The target is a DUF5069 domain-containing protein from Verrucomicrobiota.

Target sequence: MNETILSDLTKHAPRSPRVRLGGFAHLPRLIDKGRAKLTGTLGVYEYGEESLLDVEFFNFTGIAADALLQTIAESGGDLEILEWVLENSKLPLLAYEIQAWSQWIENVPGLSTEARAWFAEFSGSLSTPRPDVSTLFEYLDLDDYVRFGGRA

Starting binder: MYTEETIKRIFEKMGNAYVDEDGTIHFEEEDLAKLTEDEVNELGAYMFNKRKYSPKALQSFLAFLNR

A model of the two together, with the target as the first chain:
């Protein structure tokens, strides 16, 4: 596995939160950040309690952040991690529940007060305001793009 | 995220929301229109953490998200 290249989040963004694994939105991004944490290359990104979407995944599944991190360290790839998640959730995860959760985080919650404050600070750093951006996934995609040279 | 105190206030604001004897969450779609975006987000976090909600409550929540 080319862990050094794929896990270095000082050089490129993690996968978009829109990318799904086993129906879970965000999970591929969470894995990328876990790999970067294991190699000390998180850069500006966060894994665990400091990440809003990471917390929502851990809340939904009941899996501890450190347990997932250990599984990421021991696994050969994304499929093995998905299989572990499905086997180790606090309650069995049914396909329709995964779909409903992914729909929720992708399309709502909209901008919470805390998220709006963060996005206002981020937007103030841009040369051009982006009033068209209205969801957390849109803000994360924009933030990823801008952090690595994108023009807002 | 949510706290028990915040969820209690959200349920009071909703009017028809409750948790039954089995721990199942119930509410109506009209209850959701009373909430702020922050409150909807907290309710979602609560629902998906507890994962005990009536089919109607889940359907109402998803329908509200798509309005």
């Amino acid at each position: 596995m080319n862990e050094t290249i794929l896990s270095d989040l000082t050089k490129h963004a993690p996968r978009s939160p829109r990318v799904r694994l086993g129906g879970f939105a965000h999970l591929p991004r969470l894995i990328d950040k876990g790999r970067a944490k294991l190699t000390g290359t998180l850069g500006v990104y966060e894994y665990g309690e400091e990440s809003l979407l990471d917390v929502e995944f851990f809340n939904f599944t009941g899996i501890a952040a450190d347990a997932l991190l250990q599984t990421i360290a021991e696994s050969g790839g994304d499929l093995e991690i998905l299989e572990w998640v499905l086997e180790n959730s606090k309650l069995p995860l049914l396909a329709y529940e995964i779909q409903a959760w992914s729909q929720w985080i992708e399309n709502v919650p909209g901008l919470s007060t805390e998220a709006r404050a963060w996005f206002a600070e981020f937007s103030g750093s841009l040369s051009t305001p982006r009033p068209d951006v209205s969801t957390l996934f849109e803000y994360l995609d924009l933030d990823d793009y801008v952090r690595f040279g994108g023009r807002a | 995220m949510y706290t028990e105190e915040t969820i209690k206030r959200i349920f009071e604001k909703m009017g028809n929301a409750y948790v039954d004897e089995d721990g199942t969450i119930h509410f109506e779609e009209e209850d959701l229109a009373k909430l702020t975006e922050d409150e909807v987000n907290e309710l979602g976090a609560y629902m998906f953490n507890k994962r005990k909600y009536s089919p109607k409550a889940l359907q109402s929540f998803l329908a509200f998200l798509n309005r």

All structures and binding effects described here were computed, and none was measured.

Trial 1, N49R, left predicted binding about the same and was not kept. The binder's Asn49 had hydrogen-bonded to the target's Asn59 and Lys90. Arginine gave up those bonds, still touched Asn59 and formed a salt bridge with the target's Glu56. The pose shifted, and gains and losses elsewhere may have cancelled out.

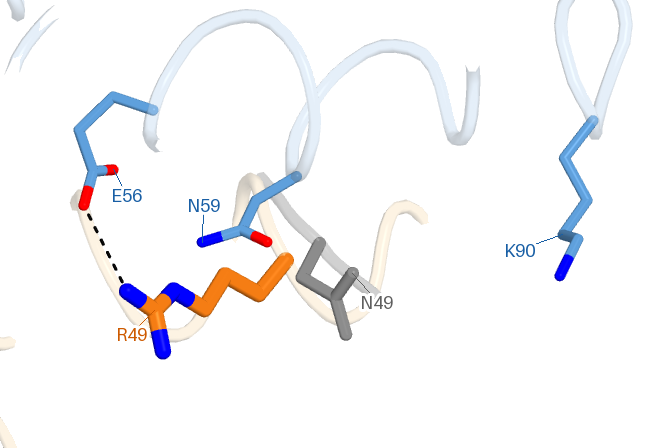
N49R near the target's Glu56, Asn59 and Lys90, with the old side chain gray, the new one orange and target residues blue. The close-ups each come from a single predicted structure, whose polar contacts are dashed; the discussion ignores those that don't recur across predictions.

In trial 2, F48H made a far poorer predicted binder. Phe48, in the binder's third helix, had nestled against the target's Phe60, Ala100, Trp101 and Trp104. With histidine, the binder could not be placed reliably, suggesting that a smaller, polar ring suits this hydrophobic patch badly.

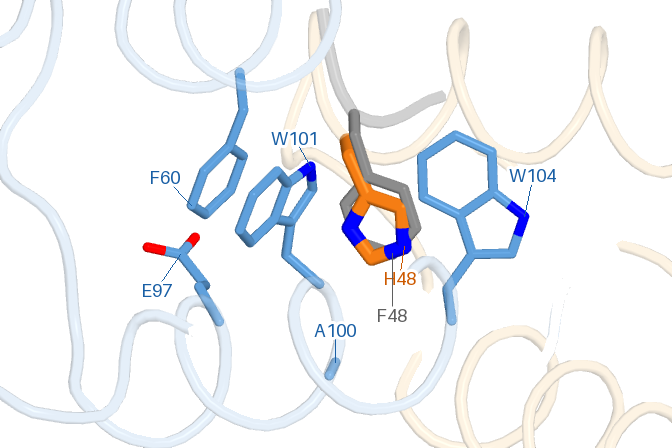
F48H with the target's Phe60, Ala100, Trp101 and Trp104.

Trial 3, M1Y/R51F, was expected to reduce affinity. The binder's Met1 had touched the target's Val55 and Glu56. Its loop residue Arg51 had lain against the target's Phe60, Leu91 and Leu93, hydrogen-bonded to the backbone of Leu91 and Pro92, and paired with Glu97. Phenylalanine cannot supply those polar links, but the variant's pose was uncertain and either mutation could have been responsible.

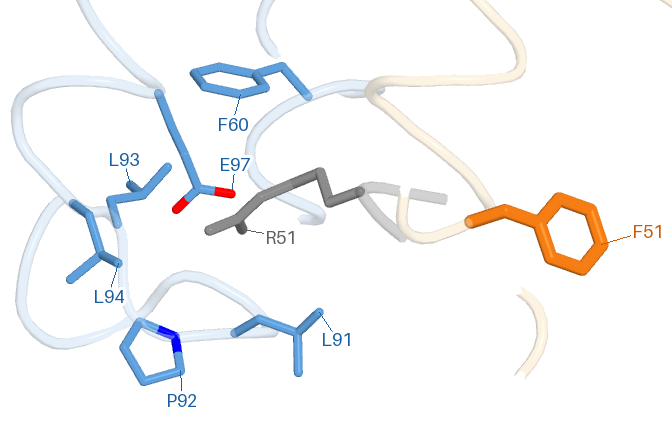
R51F, laid onto the earlier design's pose, near the target's Phe60, Leu91, Pro92, Leu93 and Glu97.

F48A, in trial 4, was predicted to destabilize the complex greatly and gave no dependable pose. Alanine kept the binder position nonpolar but removed its ring. Taken with histidine, this suggested that the target's aromatic patch needs both bulk and hydrophobicity.

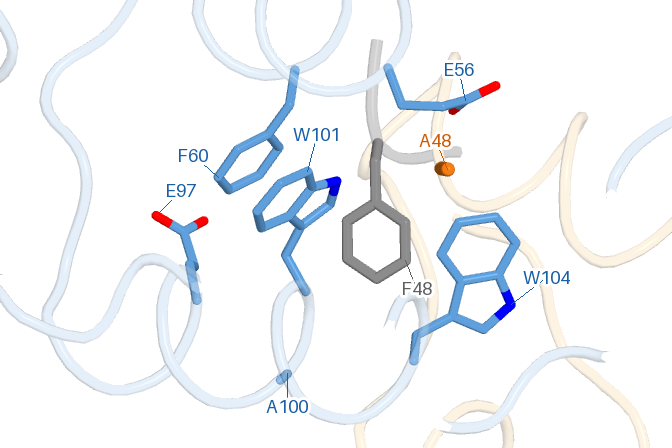
F48A with the target's Phe60, Ala100, Trp101 and Trp104.

Trial 5, N49K/L62Y, gave a far better predicted binder and became the running best. Leu62, in the binder's fourth helix, had touched the target's Ala100 and Gln103. Tyrosine kept these contacts, reached Tyr96 and Gln99, and hydrogen-bonded to Gln99. The binder's Lys49 rested on the target's Asn59 without the old hydrogen bonds. Broader coverage by the ring was a plausible explanation, though neither mutation was tested alone.

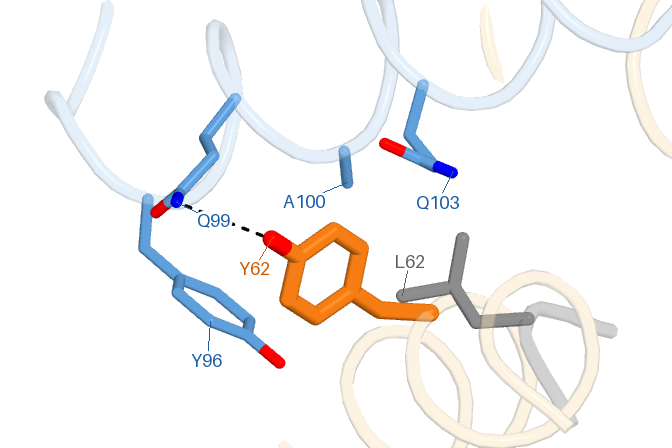
L62Y beside the target's Tyr96, Gln99, Ala100 and Gln103.

In trial 6, N41L/L58F was expected to reduce affinity sharply. In the running best, the binder's Asn41 touched the target's Val108, and leucine added Trp104 and Pro109. Phenylalanine at binder position 58 kept the target's Tyr96 and Ala100 but lost Glu97, while the binder's Tyr53, Tyr62 and Leu65 also lost contacts. The larger ring may have disturbed their packing, but the two mutations were not separated.

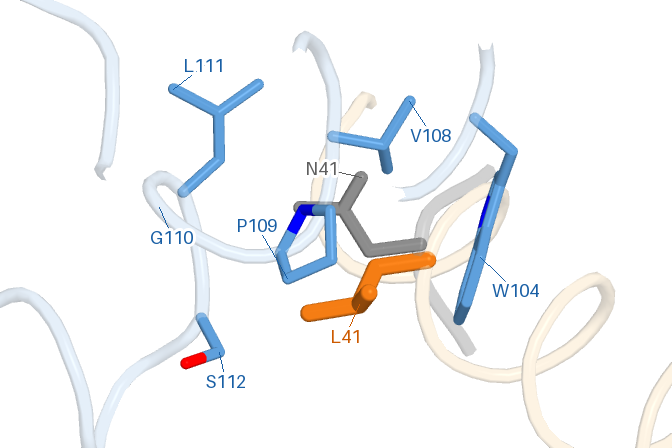
N41L near the target's Trp104, Val108 and Pro109.

R51K, trial 7, was predicted to destabilize the complex severely. Although the binder kept its positive charge, lysine touched only the target's Leu91, losing the backbone hydrogen bonds and the Glu97 salt bridge. Arginine's longer reach and flat, hydrogen-bonding guanidinium group probably mattered beyond charge alone.

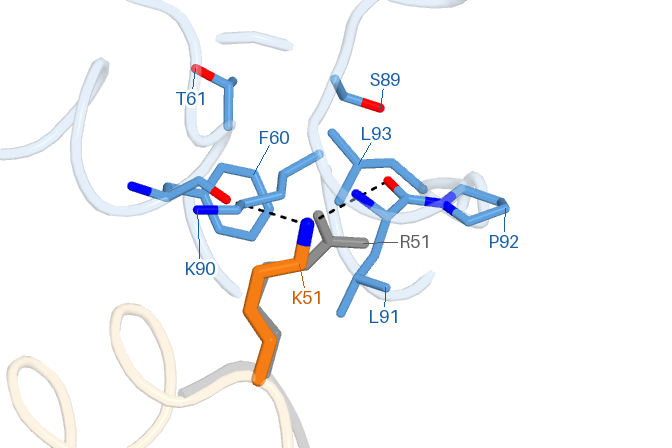
R51K near the target's Phe60, Leu91, Pro92 and Leu93.

Trial 8 introduced L65K and yielded a poorer predicted binder. The binder's Leu65 had sat against the target's Gln103 and Trp104, whereas lysine only grazed Trp104. A flexible, charged side chain seemed a weak substitute for leucine's hydrophobic surface.

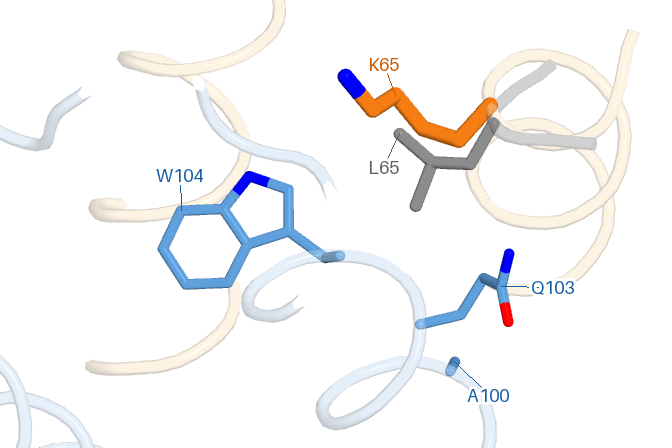
L65K beside the target's Gln103 and Trp104.

With T6Q/A33E in trial 9, expected affinity hardly moved, and the running best stood. These positions, in the binder's first and second helices, made no lasting contact with the target before or after.

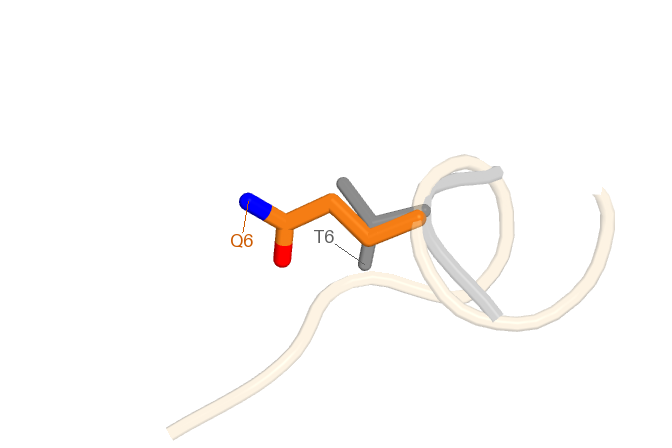
T6Q, with no target residue close enough to be drawn.

Trial 10, N41Q/A45Y, produced a much poorer predicted binder. The binder's Gln41 kept the target's Val108, added Pro109 and hydrogen-bonded to Trp104. Its Tyr45 touched Trp104, as alanine had, and reached the target's Glu56, while its Lys49 lost Asn59. The added contacts did not explain the drop. Crowding near Trp104 was possible, but could not be pinned on either mutation.

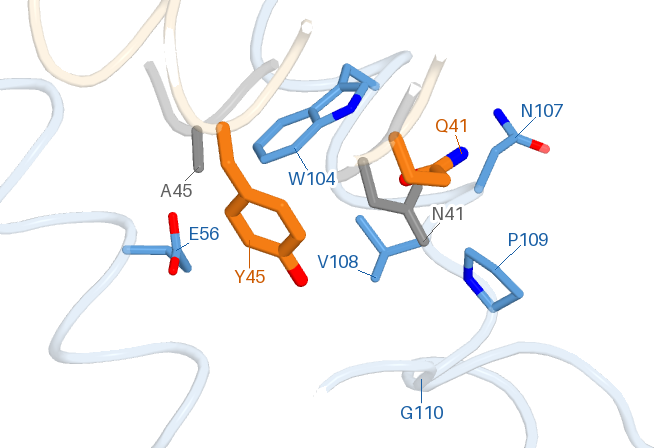
N41Q/A45Y near the target's Glu56, Trp104, Val108 and Pro109.

N66S, in trial 11, had little effect on the complex's predicted stability and was not carried forward. Near the binder's C-terminus, Asn66 had hydrogen-bonded to the target's Gln103, which the shorter serine only brushed. That bond apparently contributed little.

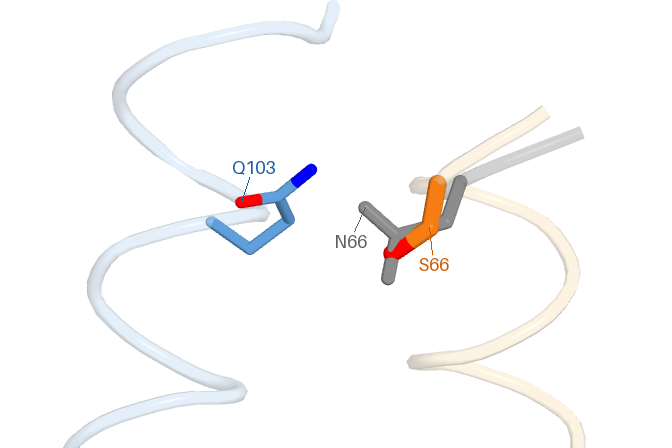
N66S beside the target's Gln103.

In trial 12, N41F was expected to enhance affinity, and the variant became the running best. The binder's Phe41 kept asparagine's contact with the target's Val108, added packing against Trp104 and hydrogen-bonded to it through its own backbone. A flat, nonpolar ring plausibly suited this surface. Leucine and glutamine had also reached Trp104, but their accompanying mutations prevented a direct comparison.

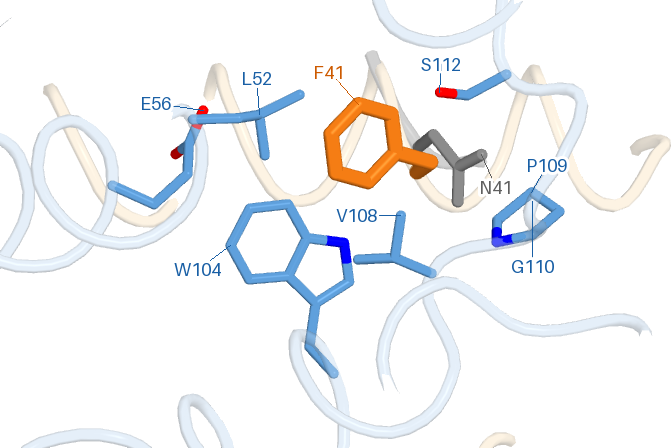
N41F near the target's Trp104, Val108 and Pro109.

Trial 13, E37R, was neither a better nor a poorer predicted binder and was set aside. Like the binder's Glu37, arginine touched the target's Pro109. It added a hydrogen bond to the backbone of the target's Ser134, perhaps offset by the lost salt bridge between the binder's Asp38 and the target's Arg116.

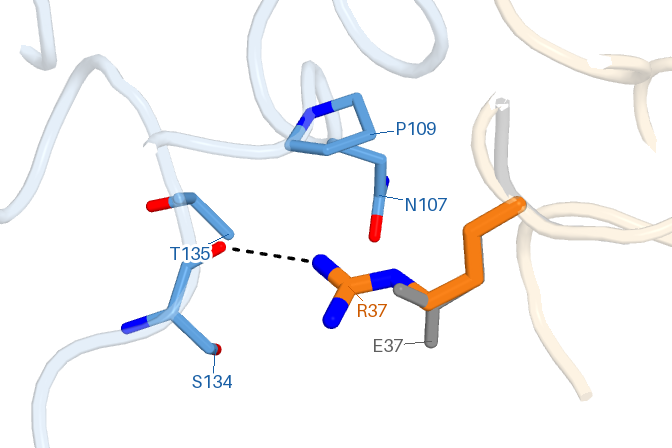
E37R near the target's Pro109 and Ser134.

Expected affinity was essentially unchanged by E42Q in trial 14, so the running best remained. Neither side chain at this position in the binder's third helix engaged the target consistently, which probably made the charge dispensable.

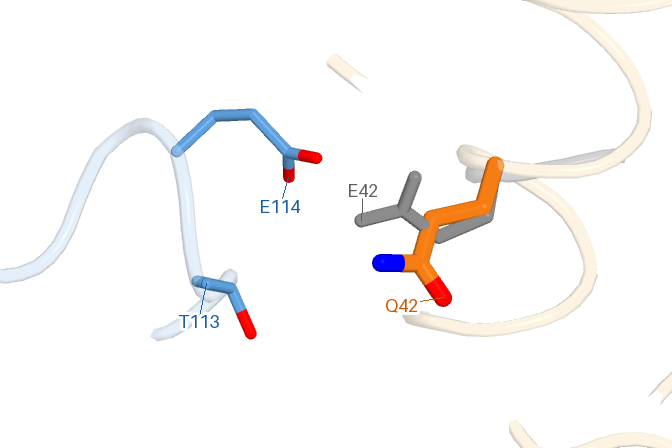
E42Q near the target's Thr113 and Glu114.

Trial 15, K49R/R51A, was predicted to destabilize the complex strongly. The binder's Arg49 scarcely reached the target's Asn59, on which lysine had rested. Its Ala51 lost arginine's polar network and only skimmed the target's Leu91. Position 51 was the likelier cause, since arginine at 49 had been tolerated in the starting design.

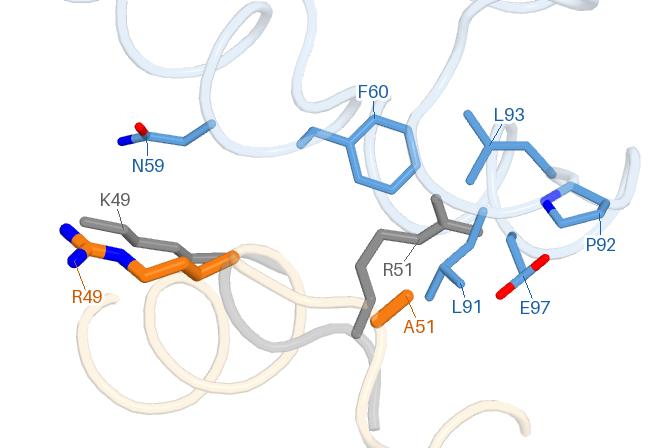
K49R/R51A near the target's Asn59, Phe60, Leu91 and Glu97.

In trial 16, R51W was expected to reduce affinity by a large margin. The binder's tryptophan packed against the target's Phe60, Thr61, Gly62, Lys90 and Leu91 and hydrogen-bonded to the backbone of Asn59 and Phe60. However, it lost Leu93, the backbone bonds to Leu91 and Pro92, and the Glu97 salt bridge. The new contacts apparently could not replace that particular arrangement.

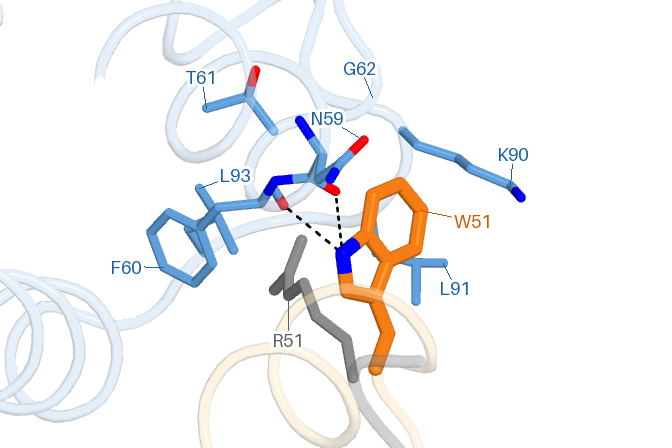
R51W near the target's Asn59, Phe60, Thr61, Gly62, Lys90 and Leu91.

The best design overall came from trial 12 and carried N41F/N49K/L62Y. It was a far better predicted binder than the starting design, with a confidently modelled interface.

Final binder: MYTEETIKRIFEKMGNAYVDEDGTIHFEEEDLAKLTEDEVFELGAYMFKKRKYSPKALQSFYAFLNR

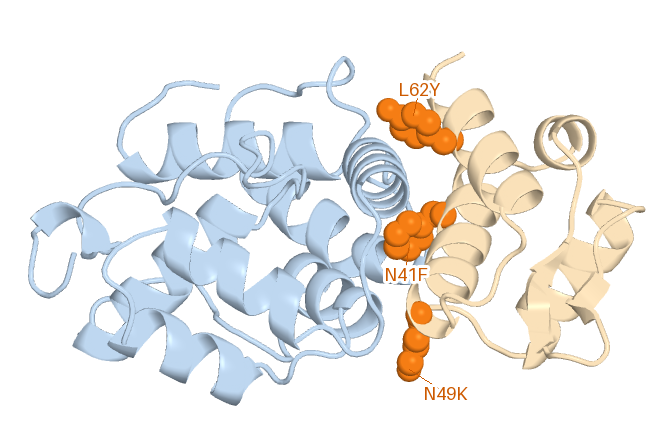
The final complex, with the target pale blue, the binder pale orange and side chains that differ from the start as orange spheres.

The predictions favored two anchors on the binder: a large hydrophobic ring, Phe48, against the target's Phe60, Ala100, Trp101 and Trp104, and Arg51, linking the target's Leu91–Pro92 backbone to Glu97. Around them, they favored nonpolar cover for the target's Trp104 from the binder's Phe41 and Leu65, with Ala45 and Phe61 alongside. Tyr62 was favored in combination with Lys49. It spanned the target's Tyr96, Gln99, Ala100 and Gln103, although its hydrogen bond to Gln99 was absent from the final model.

On the binder, the predictions argued against small or polar residues at 48, lysine at 65 and any tested replacement of Arg51. Larger rings at 45 and 58 were suspect, though seen only in double mutants. Positions 6, 33, 37, 42 and 66 tolerated the changes tried. Added contacts were no guarantee of better predicted binding, which favored extending the packing while leaving both anchors intact.